The target is hemoglobin from Permianibacter aggregans.

Target sequence: MTNACAATGNVLAEKLGRERVARIVHHFYARVREHPRLKVPFLQHVQDWPQHEAIISHFWWVMLGGEKYLDYRYALPSKHHEAGFTPELLQDWLALFNSTLADFLDDEDRAAWMVHAERIGQSLMHFHHHPPSALLLGNLAKEL

Starting minibinder sequence: SEEEEEARRLRRLIRRFIRLLQSEKESNREEIRRIFSQIRRFLDNGSVDPRLVRIAYKLLIYYIFNN

Predicted complex (target, then binder):
Amino acid sequence: MTNACAATGNVLAEKLGRERVARIVHHFYARVREHPRLKVPFLQHVQDWPQHEAIISHFWWVMLGGEKYLDYRYALPSKHHEAGFTPELLQDWLALFNSTLADFLDDEDRAAWMVHAERIGQSLMHFHHHPPSALLLGNLAKEL
Amino acid sequence: SEEEEEARRLRRLIRRFIRLLQSEKESNREEIRRIFSQIRRFLDNGSVDPRLVRIAYKLLIYYIFNN
Repeated sequence: MTNACAATGNVLAEKLGRERVARIVHHFYARVREHPRLKVPFLQHVQDWPQHEAIISHFWWVMLGGEKYLDYRYALPSKHHEAGFTPELLQDWLALFNSTLADFLDDEDRAAWMVHAERIGQSLMHFHHHPPSALLLGNLAKEL
Repeated sequence: SEEEEEARRLRRLIRRFIRLLQSEKESNREEIRRIFSQIRRFLDNGSVDPRLVRIAYKLLIYYIFNN
């Protein structure tokens, strides 16, 4: 298989491509908006769905090994404040994300992406009152 | 052990990543990008100390949203 963007071997982002990552994210959030429990905090806190999806698509693209293509310093007001997820909501989120990935990916790629999603879900539960900032860096250095 | 060695390697990468990000020097952008990639690959492959993994993901999230 060939494409205009050179394949880079075993990097998942490059294997999937930006369009496919964005399509998966779009379908996931369509499902979030219909999910009986997850829709509540997301509808409460997300004001611009296309913008939210663009940000999250870029996040996943970079997390999976893709090269950054957005510069948040200039683009958007931060949506980094968040309602904290309960452990139950996090499990709902992970289950829905996993089932969405299963619709688009083979089991190997789905599992690889889910390892990141599971770990990030736990980490994001700690950002609920502290958007990423230089103060975060000092606090994390102390945790080492 | 192999697990201890992997934890030490990841801790060193994290410590350097933090210092470079705190410096906010444009000349460090390429090294920051390289270390980001190293940490990300480490997380793809590693079974390491869960505390270090949590710290690493917070830093990767910070980098993605602030650079």

All structures and changes in binding described here are computed predictions, and none has been measured.

## Trial 1: Val53Gln/Leu60Met

Both mutations are in the binder's third helix, where Val53 rests against target Arg119 and Leu60 against target Met63. The modelled interface improves, and this becomes the parent sequence.

Gln53 adds a hydrogen bond to Arg119, while Met60 stays on Met63. A polar amide may suit the arginine better than valine does, or the flexible methionine may fit better, but the pair does not reveal which matters.

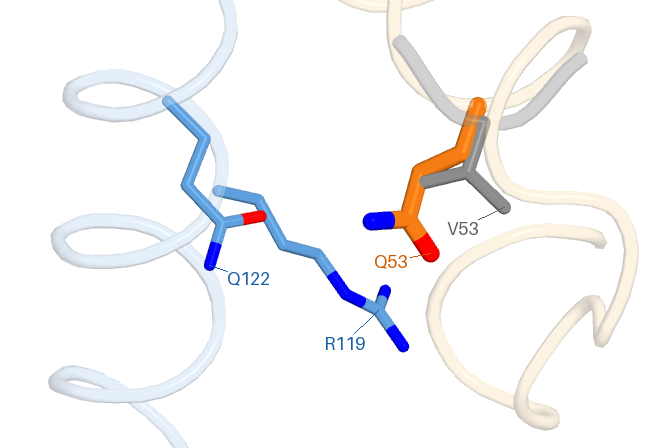
Val53Gln near target Arg119 and Gln122, with the old side chain gray, the new one orange and target residues blue. Here and below, any dashes link polar atoms that lie close in one sampled model; some don't hold up in repeat predictions, and the text doesn't count them.

## Trial 2: Arg40Gln/Tyr57Glu

Binder Arg40, in the second helix, lies against target Leu64 and Gly65. Tyr57, in the third, contacts target Met63, Arg119 and Ile120 and hydrogen-bonds to His116 and Arg119. The pair is predicted to diminish binding sharply and is discarded.

Gln40 hydrogen-bonds to the Met63 backbone but leaves Leu64 and Gly65. Glu57 keeps only its packing against Arg119 and Ile120, and binder Asp44 and Gln53 also lose hydrogen bonds. Removing a ring that serves both greasy and polar neighbors is a plausible cause, although Gln40 may share the blame.

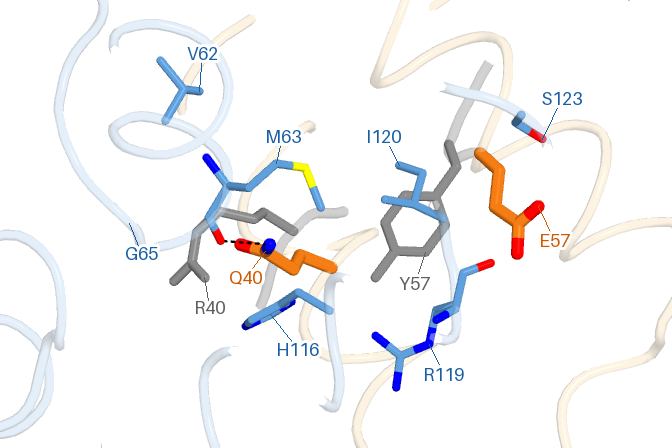
Arg40Gln and Tyr57Glu, with target Met63, Gly65, His116, Arg119 and Ile120.

## Trial 3: Gln22His

Gln22, in the binder's first helix, touches target Leu137. The modelled interface is essentially unchanged, so the parent sequence stays.

Histidine makes the same contact, which suggests that an amide and a small ring cover this leucine about equally well.

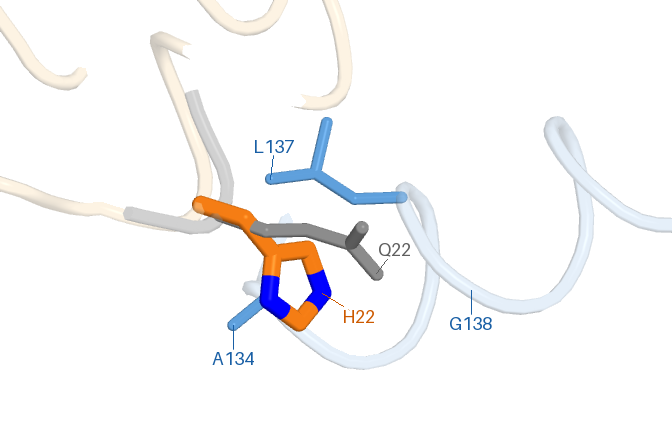
Gln22His beside target Ala134, Leu137 and Gly138.

## Trial 4: Tyr62Glu

Tyr62, in the binder's third helix, spreads over target Pro132, Ser133, Leu136 and Leu137. Replacing it is predicted to boost binding, and Glu62 joins Gln53 and Met60 in the parent sequence.

The glutamate gives up Pro132 and Leu137 but keeps Leu136 and hydrogen-bonds to Ser133. Nearby, binder Lys58 leaves target Leu140 and gains hydrogen bonds with Ser123 and His130. These polar interactions probably outweigh the lost aromatic surface.

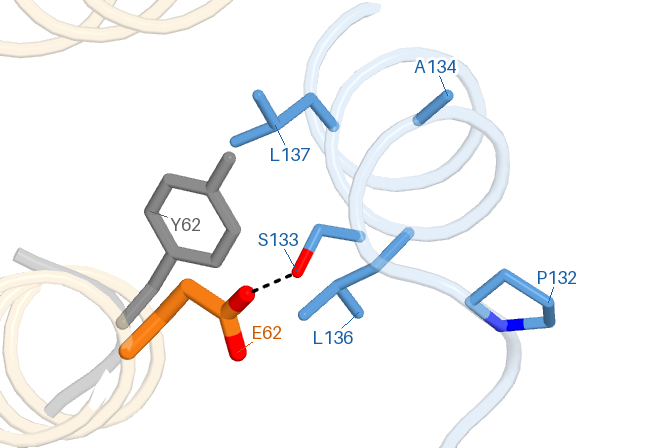
Tyr62Glu, with target Pro132, Ser133, Leu136 and Leu137.

## Trial 5: Phe36His/Leu43Val

In the binder's second helix, Phe36 sits against target Val62, and Leu43 makes a backbone hydrogen bond to target Arg119. Together the mutations are expected to hurt, and neither is kept.

Val43 preserves the backbone bond, whereas His36 only grazes Val62. Binder Arg40 and Lys58 also lose hydrogen bonds. The weakened hydrophobic contact at position 36 looks the likelier cause, though this trial cannot separate the two mutations.

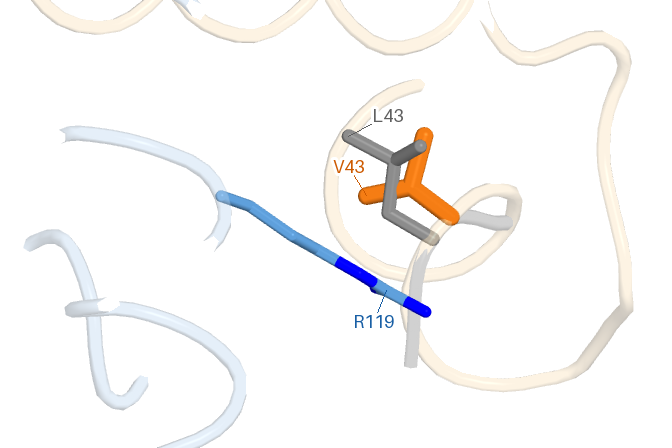
Leu43Val next to target Arg119.

## Trial 6: Gln53Thr/Lys58Tyr

Binder Gln53 hydrogen-bonds to target Arg119. Lys58, further along the third helix, lies against target Phe127, His130 and Leu136, with a hydrogen bond to His130 and a backbone one to Ser123. Predicted binding hardly moves, and the parent sequence is retained.

Thr53 still touches Arg119 but without the hydrogen bond. Tyr58 preserves the lysine's interactions and also reaches target Leu124. The mutations could each be neutral, or they could offset one another.

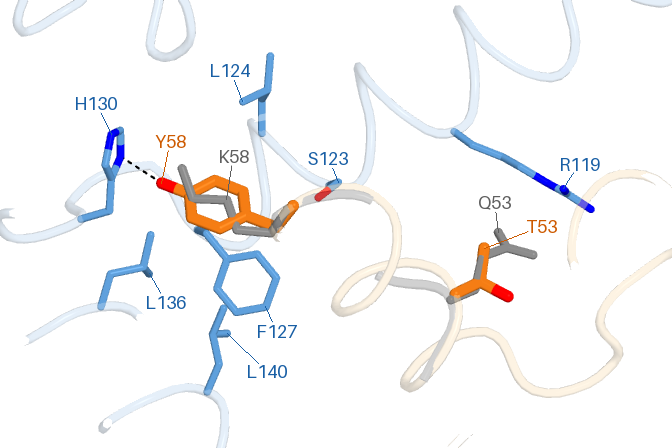
Gln53Thr and Lys58Tyr, with target Arg119, Ser123, Leu124, Phe127, His130 and Leu136.

## Trial 7: Lys58Tyr

Here binder Lys58, the neighbor of target Ser123, Phe127, His130 and Leu136, is replaced alone. The mutation is expected neither to help nor to hurt, so lysine stays.

Tyrosine again keeps those contacts and adds Leu124, while a salt bridge between binder Glu26 and target Arg73 disappears. Both side chains offer a nonpolar body with a polar tip, which may be what this site needs.

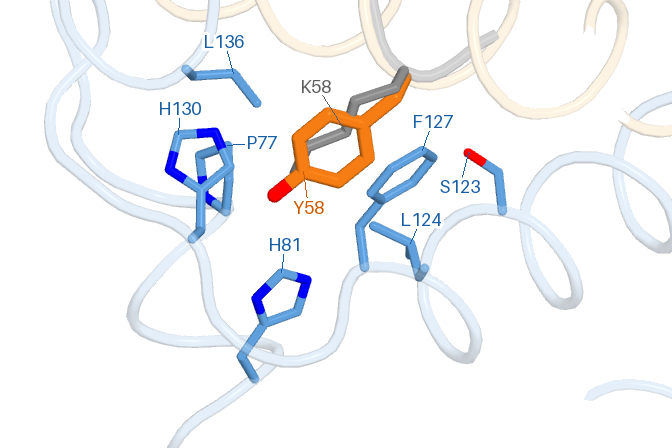
Lys58Tyr among target Ser123, Leu124, Phe127, His130 and Leu136.

## Trial 8: Phe36His

This trial changes only binder Phe36, whose ring covers target Val62. The modelled interface deteriorates badly, and the mutation is rejected.

His36 scarcely reaches the valine, and binder Lys58 loses its packing against target His130. A smaller, more polar ring is probably a poor cover for an aliphatic side chain. Histidine alone could therefore account for the loss in trial 5, though the contacts do not explain why that pair fares less badly.

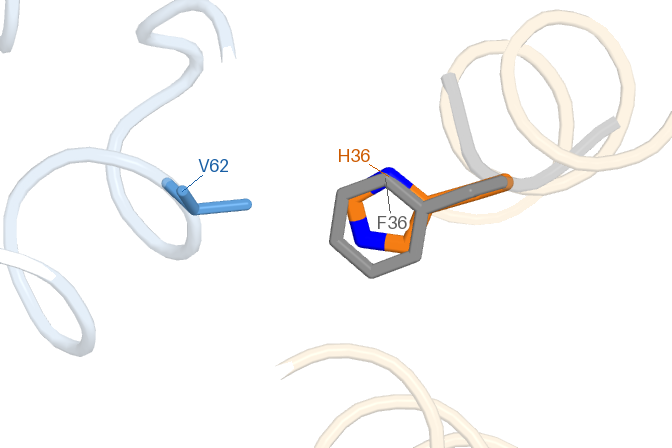
Phe36His opposite target Val62.

## Trial 9: Phe36Met

Methionine now replaces the same binder phenylalanine over target Val62. This is predicted to diminish binding, so Phe36 remains.

Met36 also makes only marginal contact with Val62, and binder Arg40 loses its hold on target Leu64 and the Met63 backbone. The penalty is milder than with histidine alone, suggesting that hydrophobicity counts for something but that the bulk and shape of the phenyl ring matter too.

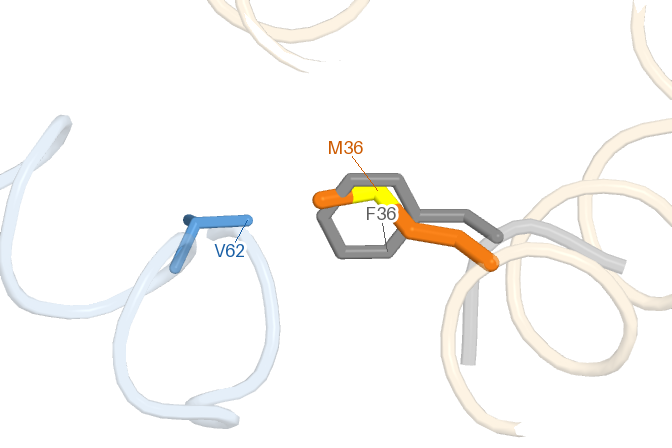
Phe36Met opposite target Val62.

## Trial 10: Phe36Met/Ile55Thr

The mutation over target Val62 is paired with one at binder Ile55, which nestles against target Leu140, Glu143 and Leu144 from the third helix. The combination is expected to hurt and is dropped.

Met36 again falls short of Val62, and the smaller, polar Thr55 retains only Leu140. Because Phe36Met is already unfavorable alone, the cost of Thr55 is uncertain, but it does not rescue the design.

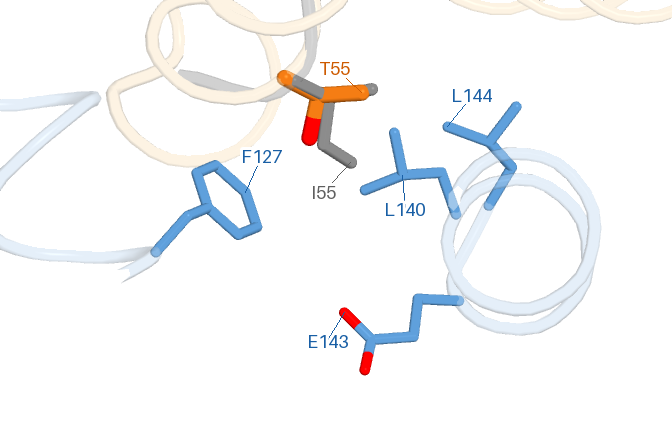
Ile55Thr, with target Phe127, Leu140, Glu143 and Leu144.

## Trial 11: Arg54Ala/Lys58Tyr

Binder Arg54 leans on target His126, and Lys58, one turn away, on Phe127, His130 and Leu136. Both make backbone hydrogen bonds to target Ser123. The modelled interface holds about steady, and the parent sequence stands.

Ala54 keeps the backbone bond and touches Ser123 and His126. Tyr58 trades His130 for target His81, Leu124 and a hydrogen bond to the His129 backbone. Since Tyr58 alone is neutral, the long arginine side chain seems dispensable, at least in this pairing.

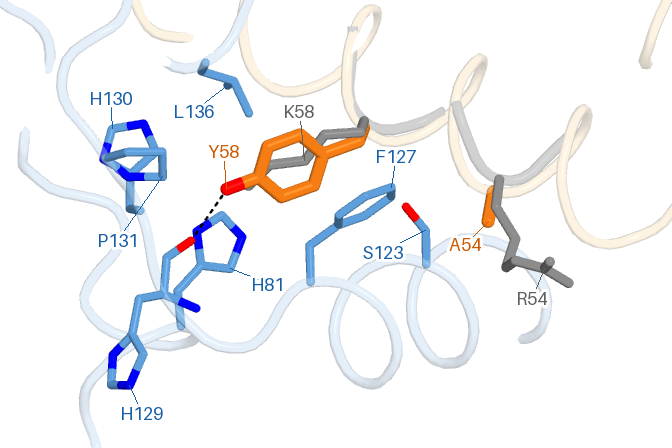
Arg54Ala and Lys58Tyr, with target His81, Ser123, Phe127, His129, His130 and Leu136.

## Trial 12: Ser47Asp

Ser47, in the loop between the binder's second and third helices, only brushes target Arg119. No real change in binding is predicted, and serine is kept.

Asp47 does form a salt bridge with Arg119. That arginine already has several binder partners, and a charge pair on a loop may barely repay the cost of displacing water.

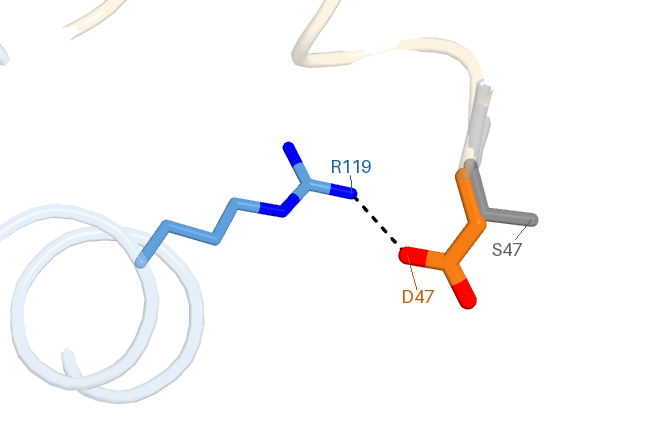
Ser47Asp near target Arg119.

## Trial 13: Glu62His/Ile64Phe

Binder Glu62 hydrogen-bonds to target Ser133 and touches Leu136. Ile64, late in the third helix, contacts target Phe59 and Val62 and makes a backbone hydrogen bond to Lys68. With both replaced, the modelled interface deteriorates, so neither is carried forward.

His62 stays beside Ser133 and Leu136 but loses the hydrogen bond. Phe64 adds contacts with target His58 and Lys68, yet its backbone bond is gone. Either lost bond, or crowding by the larger ring, could be responsible.

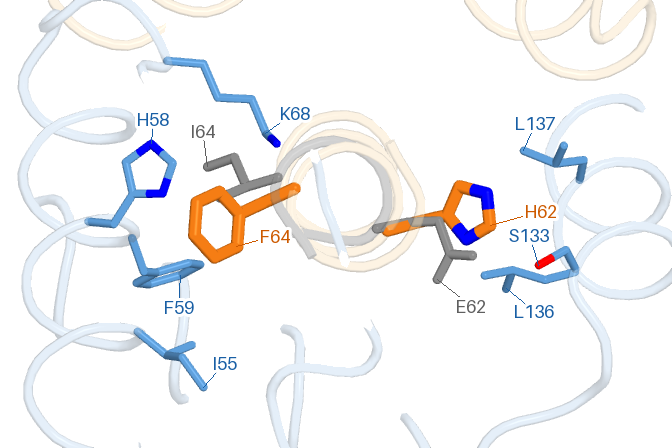
Glu62His and Ile64Phe, with target His58, Phe59, Lys68, Ser133 and Leu136.

## Trial 14: Gln53Thr

Binder Gln53, which touches and hydrogen-bonds to target Arg119, is changed by itself. Predicted binding stays about level, and glutamine remains.

Thr53 keeps the contact without the hydrogen bond, so that bond appears to be worth little. The gain in trial 1 may instead come from Met60, or simply from having a polar residue in place of Val53.

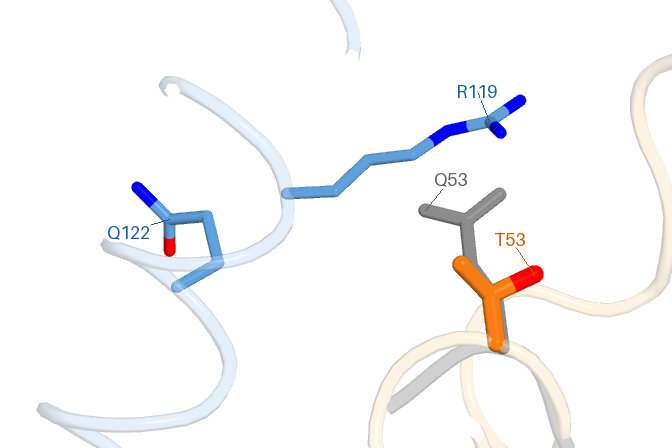
Gln53Thr beside target Arg119 and Gln122.

## Trial 15: Glu62Asp/Asn67Tyr

Binder Glu62 meets target Ser133 and Leu136, while the C-terminal Asn67 hovers at the edge of target Lys68 and Leu70 through Arg73. The pair is expected to make little difference and is not adopted.

Asp62 retains both the Ser133 hydrogen bond and the Leu136 contact, and Tyr67 also bonds to Ser133. A carboxylate of either length may serve at position 62, although Tyr67 could be masking a cost.

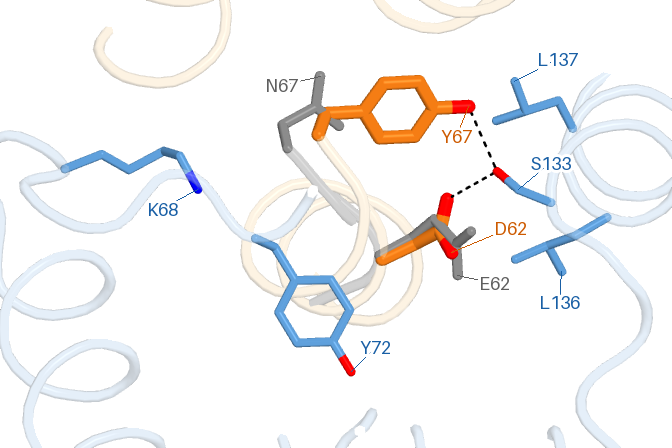
Glu62Asp and Asn67Tyr, with target Lys68, Tyr72, Ser133 and Leu136.

## Trial 16: Phe65Leu

Phe65, at the end of the binder's third helix, fits against target Ile55, Ile56 and Phe59. The modelled interface neither improves nor deteriorates appreciably, leaving the parent sequence in place.

Leu65 touches only Phe59, while binder Ile64 gains contact with target Met63. A smaller hydrophobic residue apparently suffices, perhaps because its neighbor takes up the slack.

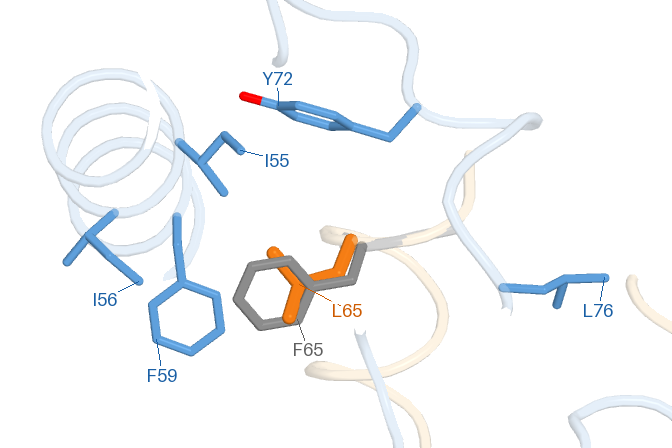
Phe65Leu, with target Ile55, Ile56 and Phe59.

## What the predictions favor

The best design is the one from trial 4, Val53Gln/Leu60Met/Tyr62Glu. It is predicted to bind better than the starting design, with a confidently modelled interface.

Final sequence: SEEEEEARRLRRLIRRFIRLLQSEKESNREEIRRIFSQIRRFLDNGSVDPRLQRIAYKLMIEYIFNN

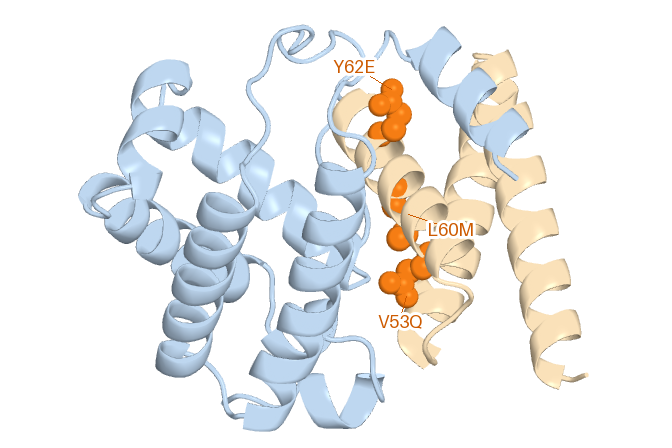
The final complex, with the target pale blue, the binder pale orange and side chains that differ from the start as orange spheres.

The binder's third helix carries most of the interface, with hydrophobic Met60, Ile61, Ile64 and Phe65 covering the target surface around Phe59, Val62, Met63 and Ile120. Binder Ile55 and Leu59, along with Ile14, Ile18 and Leu21 from the first helix, cover target Leu137, Leu140 and Leu144, although most of these positions are untested.

The clearest preference is for phenylalanine at binder position 36, over target Val62. At position 62 the predictions favor a carboxylate that can hydrogen-bond to target Ser133. They also favor keeping Tyr57 and Arg40 around target Met63, and polar residue 53 together with Met60, though the evidence for both comes from paired mutations. There is more freedom at binder positions 22 (Gln or His), 47 (Ser or Asp), 53 (Gln or Thr), 58 (Lys or Tyr) and 65 (Phe or Leu).

Avoid histidine or methionine at position 36, and the combinations Arg40Gln/Tyr57Glu and Glu62His/Ile64Phe. An extra contact is not enough reason to keep a mutation, since neither another salt bridge to target Arg119 nor a ring reaching target Leu124 is predicted to boost binding.